User: The target is a glutathione S-transferase from Pseudomonadota.

Target sequence: MKFYYSPGSRSSTVLWMLEEVGAPYDIELINLKAGAQRSPEYLAINPMGKVPAIAHNGAVVTETAAICCYLADAFPHAGLAPAIGDPLRGPYLKWLFYAPSCIEPAMIENAANIELTPRGMTGWGSYDRVMATLRGAVGKASPYLLGERFTTADVVIGATLRFGMSFKTIPELPEFVAYAERLEERPALQRQIAIEADYARQITG

Starting nanobody, numbered sequentially along the chain: QVQLVESGGGLVQAGGSLRLSCAASGSFLSLYYRGWYRQAPGKQRELVAAIISRKRTKYADSVKGRFTLSRDNAKNTVYLQMNSLKPEDTAVYYCNVIAGGVYWGQGTQVTVSS

Predicted structure:
């Protein structure tokens, strides 16, 4: 499996997911600061010019949450997804889509200090509604979003919260901090952080 | 765009102390994923210490107990307190941020004489 990666990007979420899965992968380092994501070679892989992307079994998969969903289903022995037909499959998928379709747009609208109108056109409602929804769900995590079992939902939502709190685009609410701290106990997340630090020293200038 | 400015390097005798500072400016500054690397002549840049999460700081084994990483979030500054310095600590010290890209300071020379 080839993994197109850059330190400190949304591809860090996929690196964590790969460490949770335990599948072998080869990193293709993409220097975003040098504009490598806009090269003709990379645009042939992902026409959006963004990381992450993976190449696996002759298919290219892009979009962070889609890649994480794919990996959980492609490596079912990792136990990171409810099965098709499981009552938890619907809530699981909802969280995977919630990050890119609700959390990220709300963060951008709030950070840009823009009020989008008419409000009925925004699928996420508002920043405050998204934060309240996350606070309620994360506050009930026991210890994870879907219950006792860690899933891809925790990878996607956990990474979004950690990035958001780190950049002050998501407030450091007590429930968010407690949840992130539980996730940071995971050896796979600790390995992801160490691997990222090692690749970062290869990016100059 | 993130800009990093290091200060506090210099010449010191073995057993001495230095305090390095790294002030960050620009847009989208992160609270975490900030730290120090060093590079001795002819060697690869190596991690010295980094803030890797809200409660976790990673130290290289060679500096544990001697170096302390701290931060002042109001000033967007991280500090490296270096105590009990040894000649093998001689290197150029670089601060960095790994968030929205990889950003490096210009480097500050630390020289430890025997």
């Amino acid at each position: 499996m080839k993994f197109y990666y850059s330190p400190g990007s949304r591809s860090s979420t996929v690196l964590w997911m790969l460490e949770e899965v335990g599948a072998p992968y080869d990193i293709e380092l993409i220097n975003l600061k040098a504009g490598a994501q806009r090269s003709p070679e990379y645009l042939a892989i992902n026409p959006m010019g963004k990381v992450p992307a993976i190449a696996h079994n002759g298919a290219v998969v892009t979009e962070t949450a889609a890649i994480c969903c794919y990996l959980a289903d492609a490596f079912p022995h990792a136990g990171l997804a409810p099965a098709i037909g499981d009552p938890l499959r619907g809530p699981y998928l909802k969280w995977l889509f919630y990050a890119p379709s609700c959390i990220e747009p709300a963060m951008i609208e709030n950070a840009a200090n823009i009020e989008l109108t008419p409000r009925g056109m925004t699928g996420w409602g508002s920043y405050d509604r998204v934060m309240a929804t996350l606070r309620g769900a994360v506050g009930k995590a026991s210890p994870y979003l879907l219950g006792e079992r860690f899933t891809t939902a925790d990878v996607v939502i956990g990474a979004t919260l950690r990035f958001g709190m780190s950049f002050k685009t998501i407030p450091e609410l007590p429930e968010f901090v407690a949840y992130a701290e539980r996730l940071e106990e995971r050896p796979a997340l600790q390995r992801q952080i160490a691997i990222e630090a090692d690749y970062a020293r290869q990016i100059t200038g | 765009q993130v800009q990093l400015v290091e200060s506090g390097g210099g010449l010191v005798q073995a057993g001495g102390s230095l305090r390095l500072s790294c002030a960050a400016s620009g847009s989208f500054l992160s609270l975490y994923y900030r730290g120090w690397y060093r590079q001795a002549p002819g060697k690869q840049r190596e991690l010295v210490a980094a803030i890797i999460s809200r409660k976790r700081t990673k130290y290289a084994d060679s500096v544990k107990g001697r170096f302390t990483l701290s931060r002042d979030n109001a000033k967007n500054t991280v500090y490296l307190q270096m105590n009990s310095l040894k000649p093998e600590d001689t290197a150029v010290y670089y601060c960095n941020v790994i968030a929205g890209g990889v950003y490096w300071g210009q480097g500050t020379q630390v020289t430890v004489s025997s």

Model: The structures and binding effects here are all computed estimates, which only experiments could confirm.

User: What do Y32F and K55A do to the binder?

Model: Tyr32, in CDR1, lies against the target's Ser166 and hydrogen-bonds to Glu172. Lys55, in CDR2, forms a salt bridge with the target's Glu181. The variant is predicted to bind more weakly, so the starting design stays. Phe32 still meets Ser166 but has no hydroxyl for Glu172, and Ala55 loses touch with the target. Either lost polar link could be responsible.

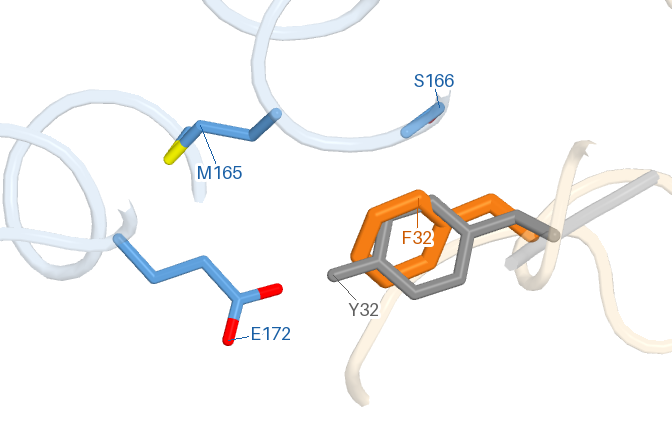
Y32F near the target's Met165, Ser166 and Glu172, with the old side chain gray, the new one orange and target residues blue. These views use one predicted model apiece and draw its polar contacts as dashes; only those that persist from model to model count as bonds in the text.

User: What about L29P, R54Q and I98K?

Model: Leu29 grazes the target's Ser166 and Phe167, Arg54 rests on its Val177, and Ile98, in CDR3, sits against its Pro7, Glu196 and Ala200. This set ranks far worse and is dropped. No reliable binding arrangement emerges. A charge in Ile98's largely nonpolar spot may be costly, though the other changes could matter as much.

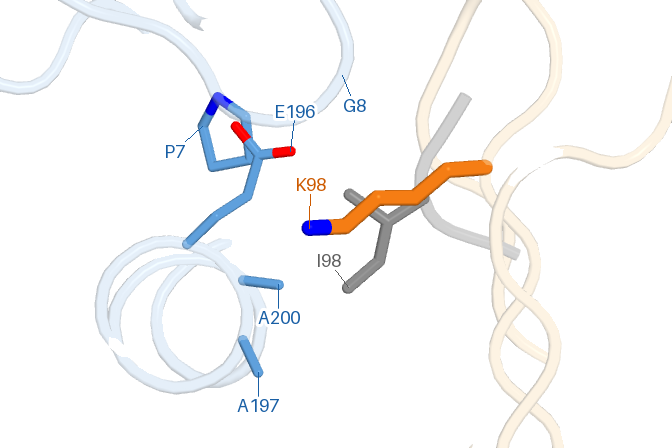
I98K, laid onto the earlier pose, near the target's Pro7, Glu196 and Ala200.

User: And L31M with R56V?

Model: Leu31 contacts the target's Ser166 and Lys168, with a backbone hydrogen bond to Ser166. Arg56 only skims its Glu184, Glu185 and Gln190. Predicted binding is far weaker, and neither change is kept. Met31 shifts to the target's Arg162 and Met165, while Val56 just grazes Gln190. The binder's Tyr32 and Ser53 lose their hydrogen bonds to Glu172 and Glu184, so the rearrangement may cost more than it gains.

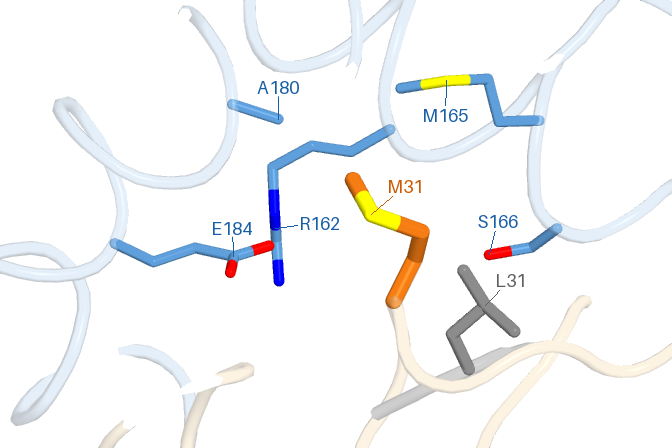
L31M, with the old binder laid onto the new pose, near the target's Arg162, Met165 and Ser166.

User: The next round combines L31D, S53H and I98H. How does it fare?

Model: Leu31 lies on the target's Ser166 and Lys168, Ser53 hydrogen-bonds to its Glu184, and Ile98 covers its Pro7, Glu196 and Ala200. The result ranks far worse, leaving the starting design in place. The predicted pose is too uncertain to read contacts from. Making two hydrophobic contact residues polar is a plausible cause, as is crowding at position 53.

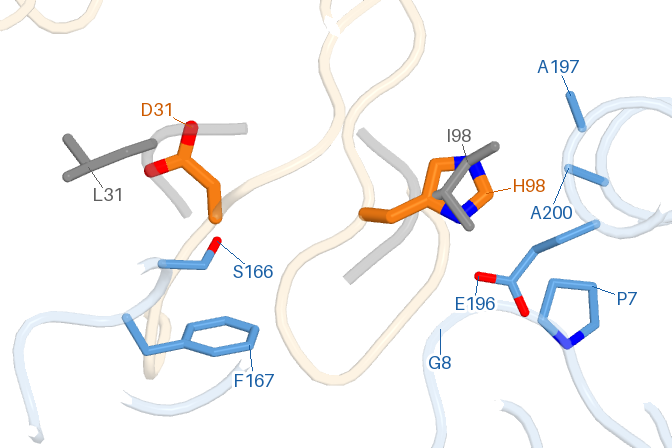
I98H and L31D, laid onto the earlier pose, with the target's Pro7, Ser166, Phe167 and Ala200.

User: What happens with Y33F and R56F?

Model: Tyr33 touches the target's Ser166, while Arg56 has only a marginal hold around its Glu185. The pair is predicted to bind more tightly and becomes the best design so far. Phe33 now lies on the target's Ile193 and Ala197, and Phe56 against Glu185. CDR3 also gains backbone hydrogen bonds to the target's Gly8 and Lys33. A ring without a hydroxyl probably suits the nonpolar Ile193 patch, but the two changes share the credit.

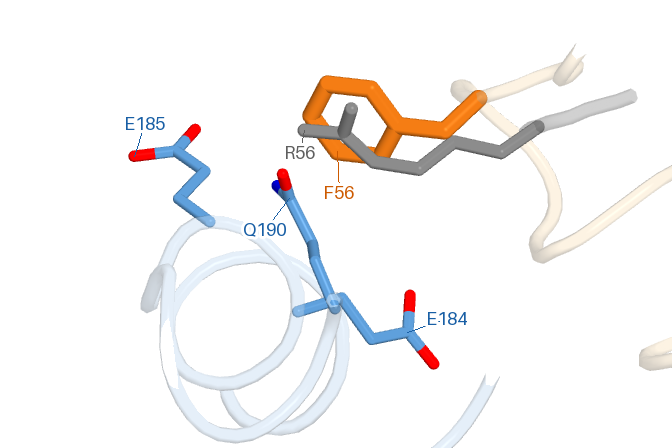
R56F beside the target's Glu184, Glu185 and Gln190.

User: From there, what do L29S, L31F and A99I do?

Model: In this design Leu29 only brushes the target's Ser166, Leu31 has no lasting contact, and Ala99 touches its Phe167. The trio ranks better, and all three are carried forward. Ser29 hydrogen-bonds to the target's Glu172 and to the backbone of Met165 and Ser166. Phe31 settles among its Met165, Val177, Ala180 and Glu184, and Ile99 spans Ser166 and Phe167. CDR1 seems to gain both a polar fastening and a hydrophobic anchor.

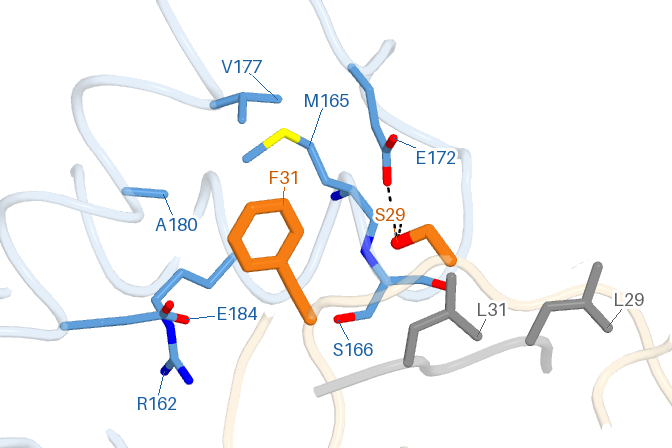
L31F and L29S, with the old binder laid onto the new pose, near the target's Met165, Ser166, Glu172 and Val177.

User: What if F31L is made alone?

Model: Phe31 occupies that site by the target's Met165, Val177 and Ala180, and its backbone bonds to Ser166. With leucine the design is predicted to bind more weakly, so Phe31 stays. Leu31 merely grazes the target's Glu172, and the binder's Ser29 loses its bond to Met165. This isolates a benefit from phenylalanine, whose ring probably fills the site and steadies the loop.

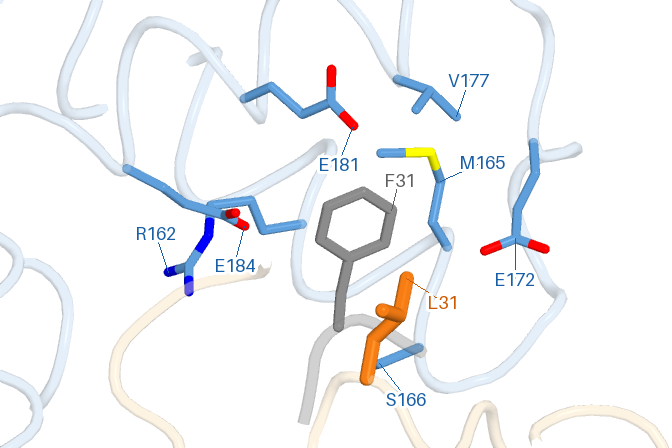
F31L near the target's Met165, Glu172, Val177 and Glu184.

User: How about Y32Q, K55N and G100H?

Model: Tyr32 now only skims the target's Ser166, Lys55 touches its Glu181 and pairs with Glu185, and Gly100 makes a backbone bond to its Gly8. The combination ranks worse and is set aside. Gln32 stays marginal, and His100 keeps the Gly8 bond while reaching Phe167. Asn55 gives up the salt bridge, and the binder's Ser29 loses its backbone bond to Ser166. Those losses may outweigh the added contact.

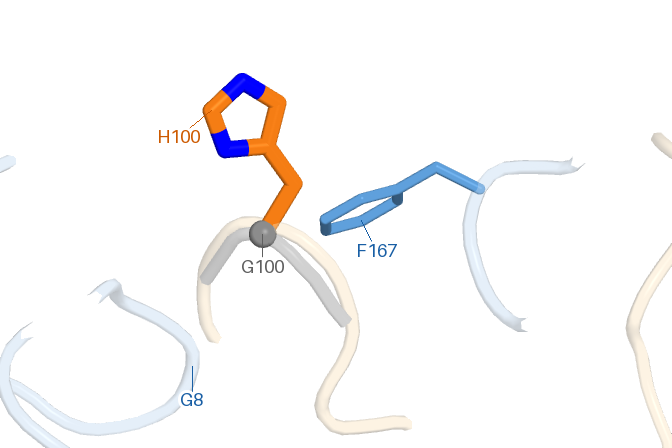
G100H beside the target's Gly8 and Phe167.

User: Does K58R make a difference?

Model: Lys58, in CDR2, has only glancing contact with the target's Ala194. The ranking is about the same, and lysine is retained. Arg58 is just as peripheral, which probably leaves a like-charged swap little to alter.

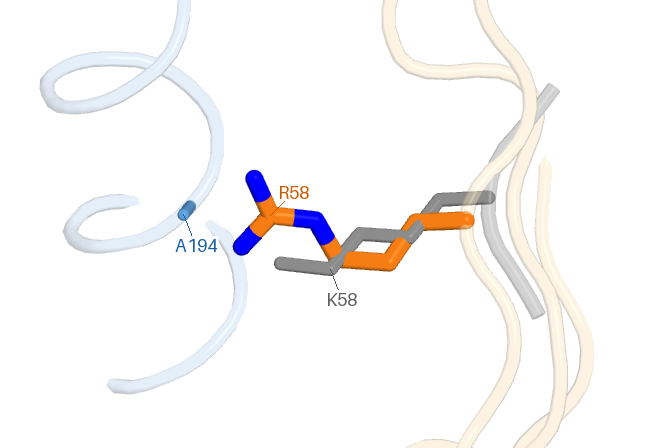
K58R near the target's Ala194.

User: What comes of F28G, G100P and Y103F?

Model: Phe28 leans on the target's Phe167, Gly100 bonds to its Gly8, and Tyr103 brushes its Lys33. Weaker binding is predicted, so the best design so far stands. Gly28 makes a backbone bond to the target's Lys168, Pro100 trades the Gly8 bond for contact with Phe167, and Phe103 has no stable contact. The binder's Ser29 and Phe31 also lose backbone bonds to Ser166. Disturbed backbone pairing in both loops is a likely cause.

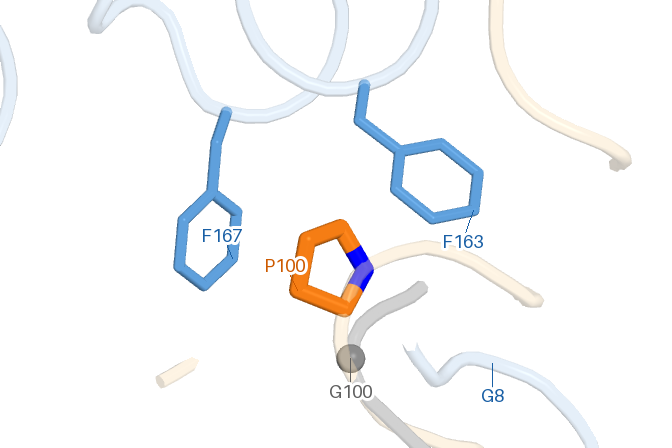
G100P with the target's Gly8, Phe163 and Phe167.

User: And Y32P by itself?

Model: Tyr32 makes only faint contact with the target's Ser166. Proline ranks better and joins the best design so far. Pro32 sits against Ser166, and the binder's Phe31 adds contacts with Ser166 and Glu172, although Ser27, Phe28 and Ser29 each lose an interaction. Proline restricts the backbone, so it may hold CDR1 in a shape that suits Phe31.

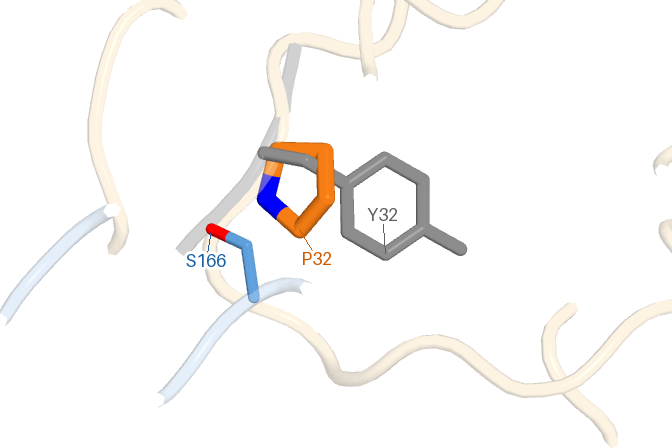
Y32P beside the target's Ser166.

User: What does S53G do?

Model: Ser53, in CDR2, rests against the target's Glu184. The variant is predicted to bind more weakly and is not kept. Gly53 hardly reaches Glu184 or Ile193, though the binder's Arg54 gains contact with Val177 and Glu181. With the neighboring residues as they are, that gain apparently fails to cover the lost side chain.

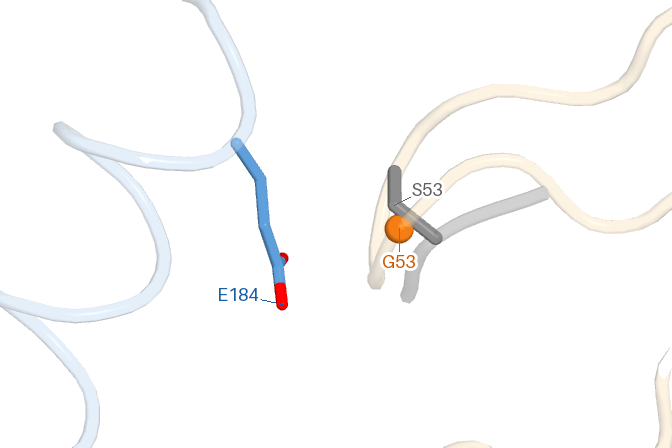
S53G next to the target's Glu184.

User: How do F28R and I98V turn out?

Model: Phe28 now just skims the target's Ser166 and Lys168, and Ile98 lies on its Glu196 and Ala200. Together they rank worse, and both are dropped. Arg28 finds no steady partner, while Val98 touches Pro7 and Glu196 but leaves Ala200. The binder's Ser29 also loses its bonds to the backbone of Met165 and Ser166, so the cost could arise in either loop.

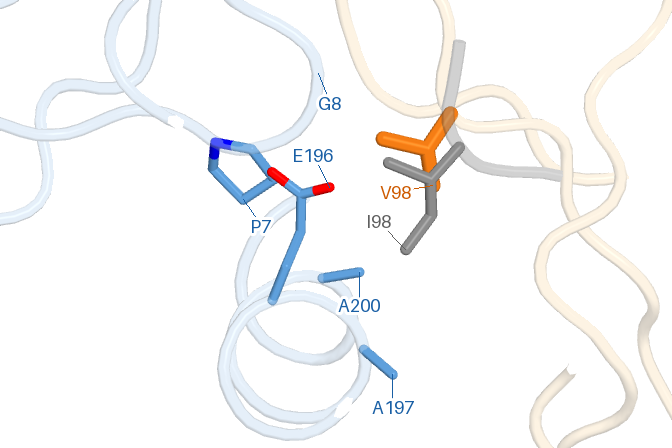
I98V near the target's Pro7, Glu196 and Ala200.

User: What about I99F?

Model: Ile99 lies across the target's Ser166 and Phe167. The prediction is for weaker binding, so isoleucine remains. Phe99 touches the same two residues, and the binder's Phe31 loses contact with Glu172. The contacts explain little here, though the larger ring may nudge CDR1.

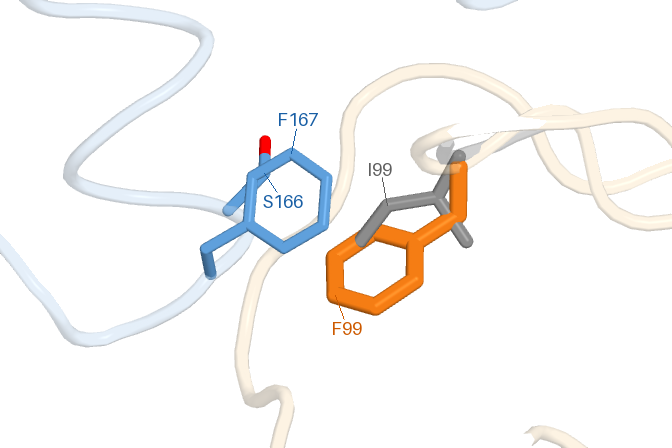
I99F against the target's Ser166 and Phe167.

User: What happens when I52A accompanies S53G?

Model: Ile52 contacts the target's Ile193, and Ser53 its Glu184. This pair is predicted to bind more tightly and becomes the best design so far. Ala52 still reaches Ile193, while Gly53 only grazes Glu184. The binder's Arg54 and Lys55 give up salt bridges to Glu181, but Arg54 lies against Val177 and Glu181, and the Lys55 backbone bonds to Glu184. Since S53G alone ranks worse, I52A makes the difference in this setting, perhaps by letting CDR2 settle closer. I52A is untested alone.

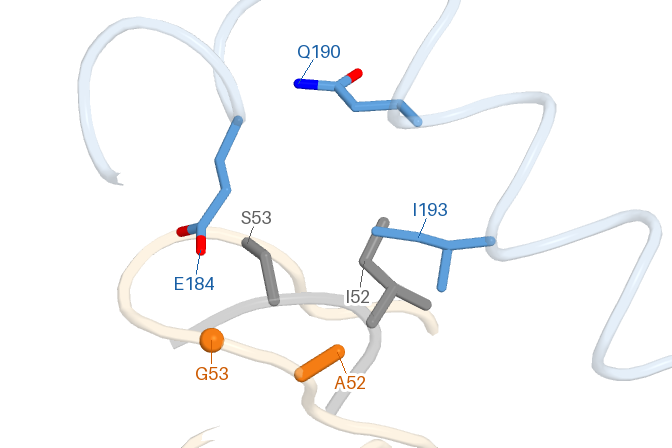
I52A and S53G with the target's Glu184, Gln190 and Ile193.

User: And P32V, A52V and F56Q?

Model: Pro32 touches the target's Ser166, Ala52 its Ile193, and Phe56 both Gln190 and Ile193. The variant ranks far worse and is discarded. Both valines keep those contacts, but Gln56 only brushes Glu184 and Gln190. The binder's Lys55 loses its backbone bond to Glu184, and Phe31 loses contact with Ser166. The missing ring, added bulk at 52 and a looser CDR1 could all contribute.

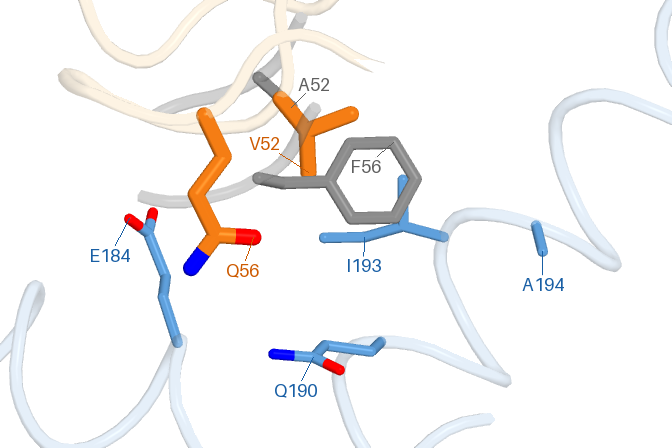
F56Q and A52V near the target's Glu184, Gln190, Ile193 and Ala194.

User: What do S29Y, F56Y and I98T do?

Model: Ser29 bonds to the backbone of the target's Met165 and Ser166, Phe56 covers its Gln190 and Ile193, and Ile98 meets its Glu196 and Ala200. The design is predicted to bind far more weakly, so none is adopted. Tyr29 lies on Ser166 and Phe167 without those bonds, Tyr56 loses Ile193, and Thr98 trades Ala200 for Pro7. The binder's Phe31 also loses Ser166 and Ala180, suggesting that tyrosine at 29 displaces CDR1, though no change is isolated.

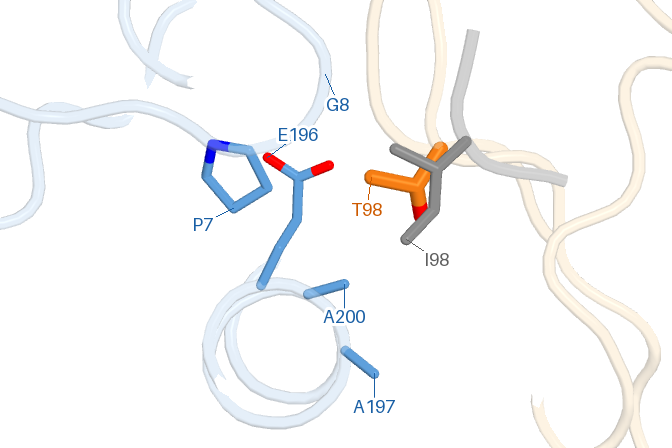
I98T near the target's Pro7, Glu196 and Ala200.

User: Which design is best overall?

Model: It is the one carrying L29S, L31F, Y32P, Y33F, I52A, S53G, R56F and A99I. It ranks far better than the start, and its interface is predicted with confidence.

Final sequence: QVQLVESGGGLVQAGGSLRLSCAASGSFSSFPFRGWYRQAPGKQRELVAAIAGRKFTKYADSVKGRFTLSRDNAKNTVYLQMNSLKPEDTAVYYCNVIIGGVYWGQGTQVTVSS

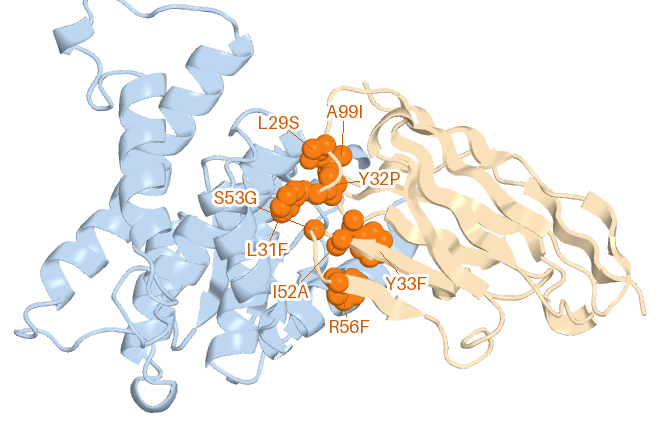
The whole final complex, with the target pale blue, the binder pale orange and the side chains that differ from the start as orange spheres.

User: What does this target want from a binder?

Model: In CDR1, the predictions favor a small hydrogen-bonding serine at 29 for the backbone of the target's Met165 and Ser166, phenylalanine at 31 against Met165 and Ala180, and proline at 32. Phenylalanines at 33 and 56, introduced together, cover the target's Ile193.

In CDR2, they favor small residues at 52 and 53 as a pair, with Arg54 and Lys55 facing the target's acidic Glu172, Glu181, Glu184 and Glu185. In CDR3, they favor isoleucine at 98 for the target's Glu196 and Ala200, isoleucine at 99 for Ser166 and Phe167, and Gly100 bonded to Gly8. The framework's Tyr37, Gln44, Arg45 and Trp104 add hydrogen bonds around the target's Ala197, Arg201 and Ile203, though no round changes them.

Single changes argue against leucine at 31, phenylalanine at 99, and glycine at 53 while Ile52 remains. With less certainty, because other changes come along, the predictions also disfavor replacing Ile98, removing the charge at 55, or putting a bulky residue at 29.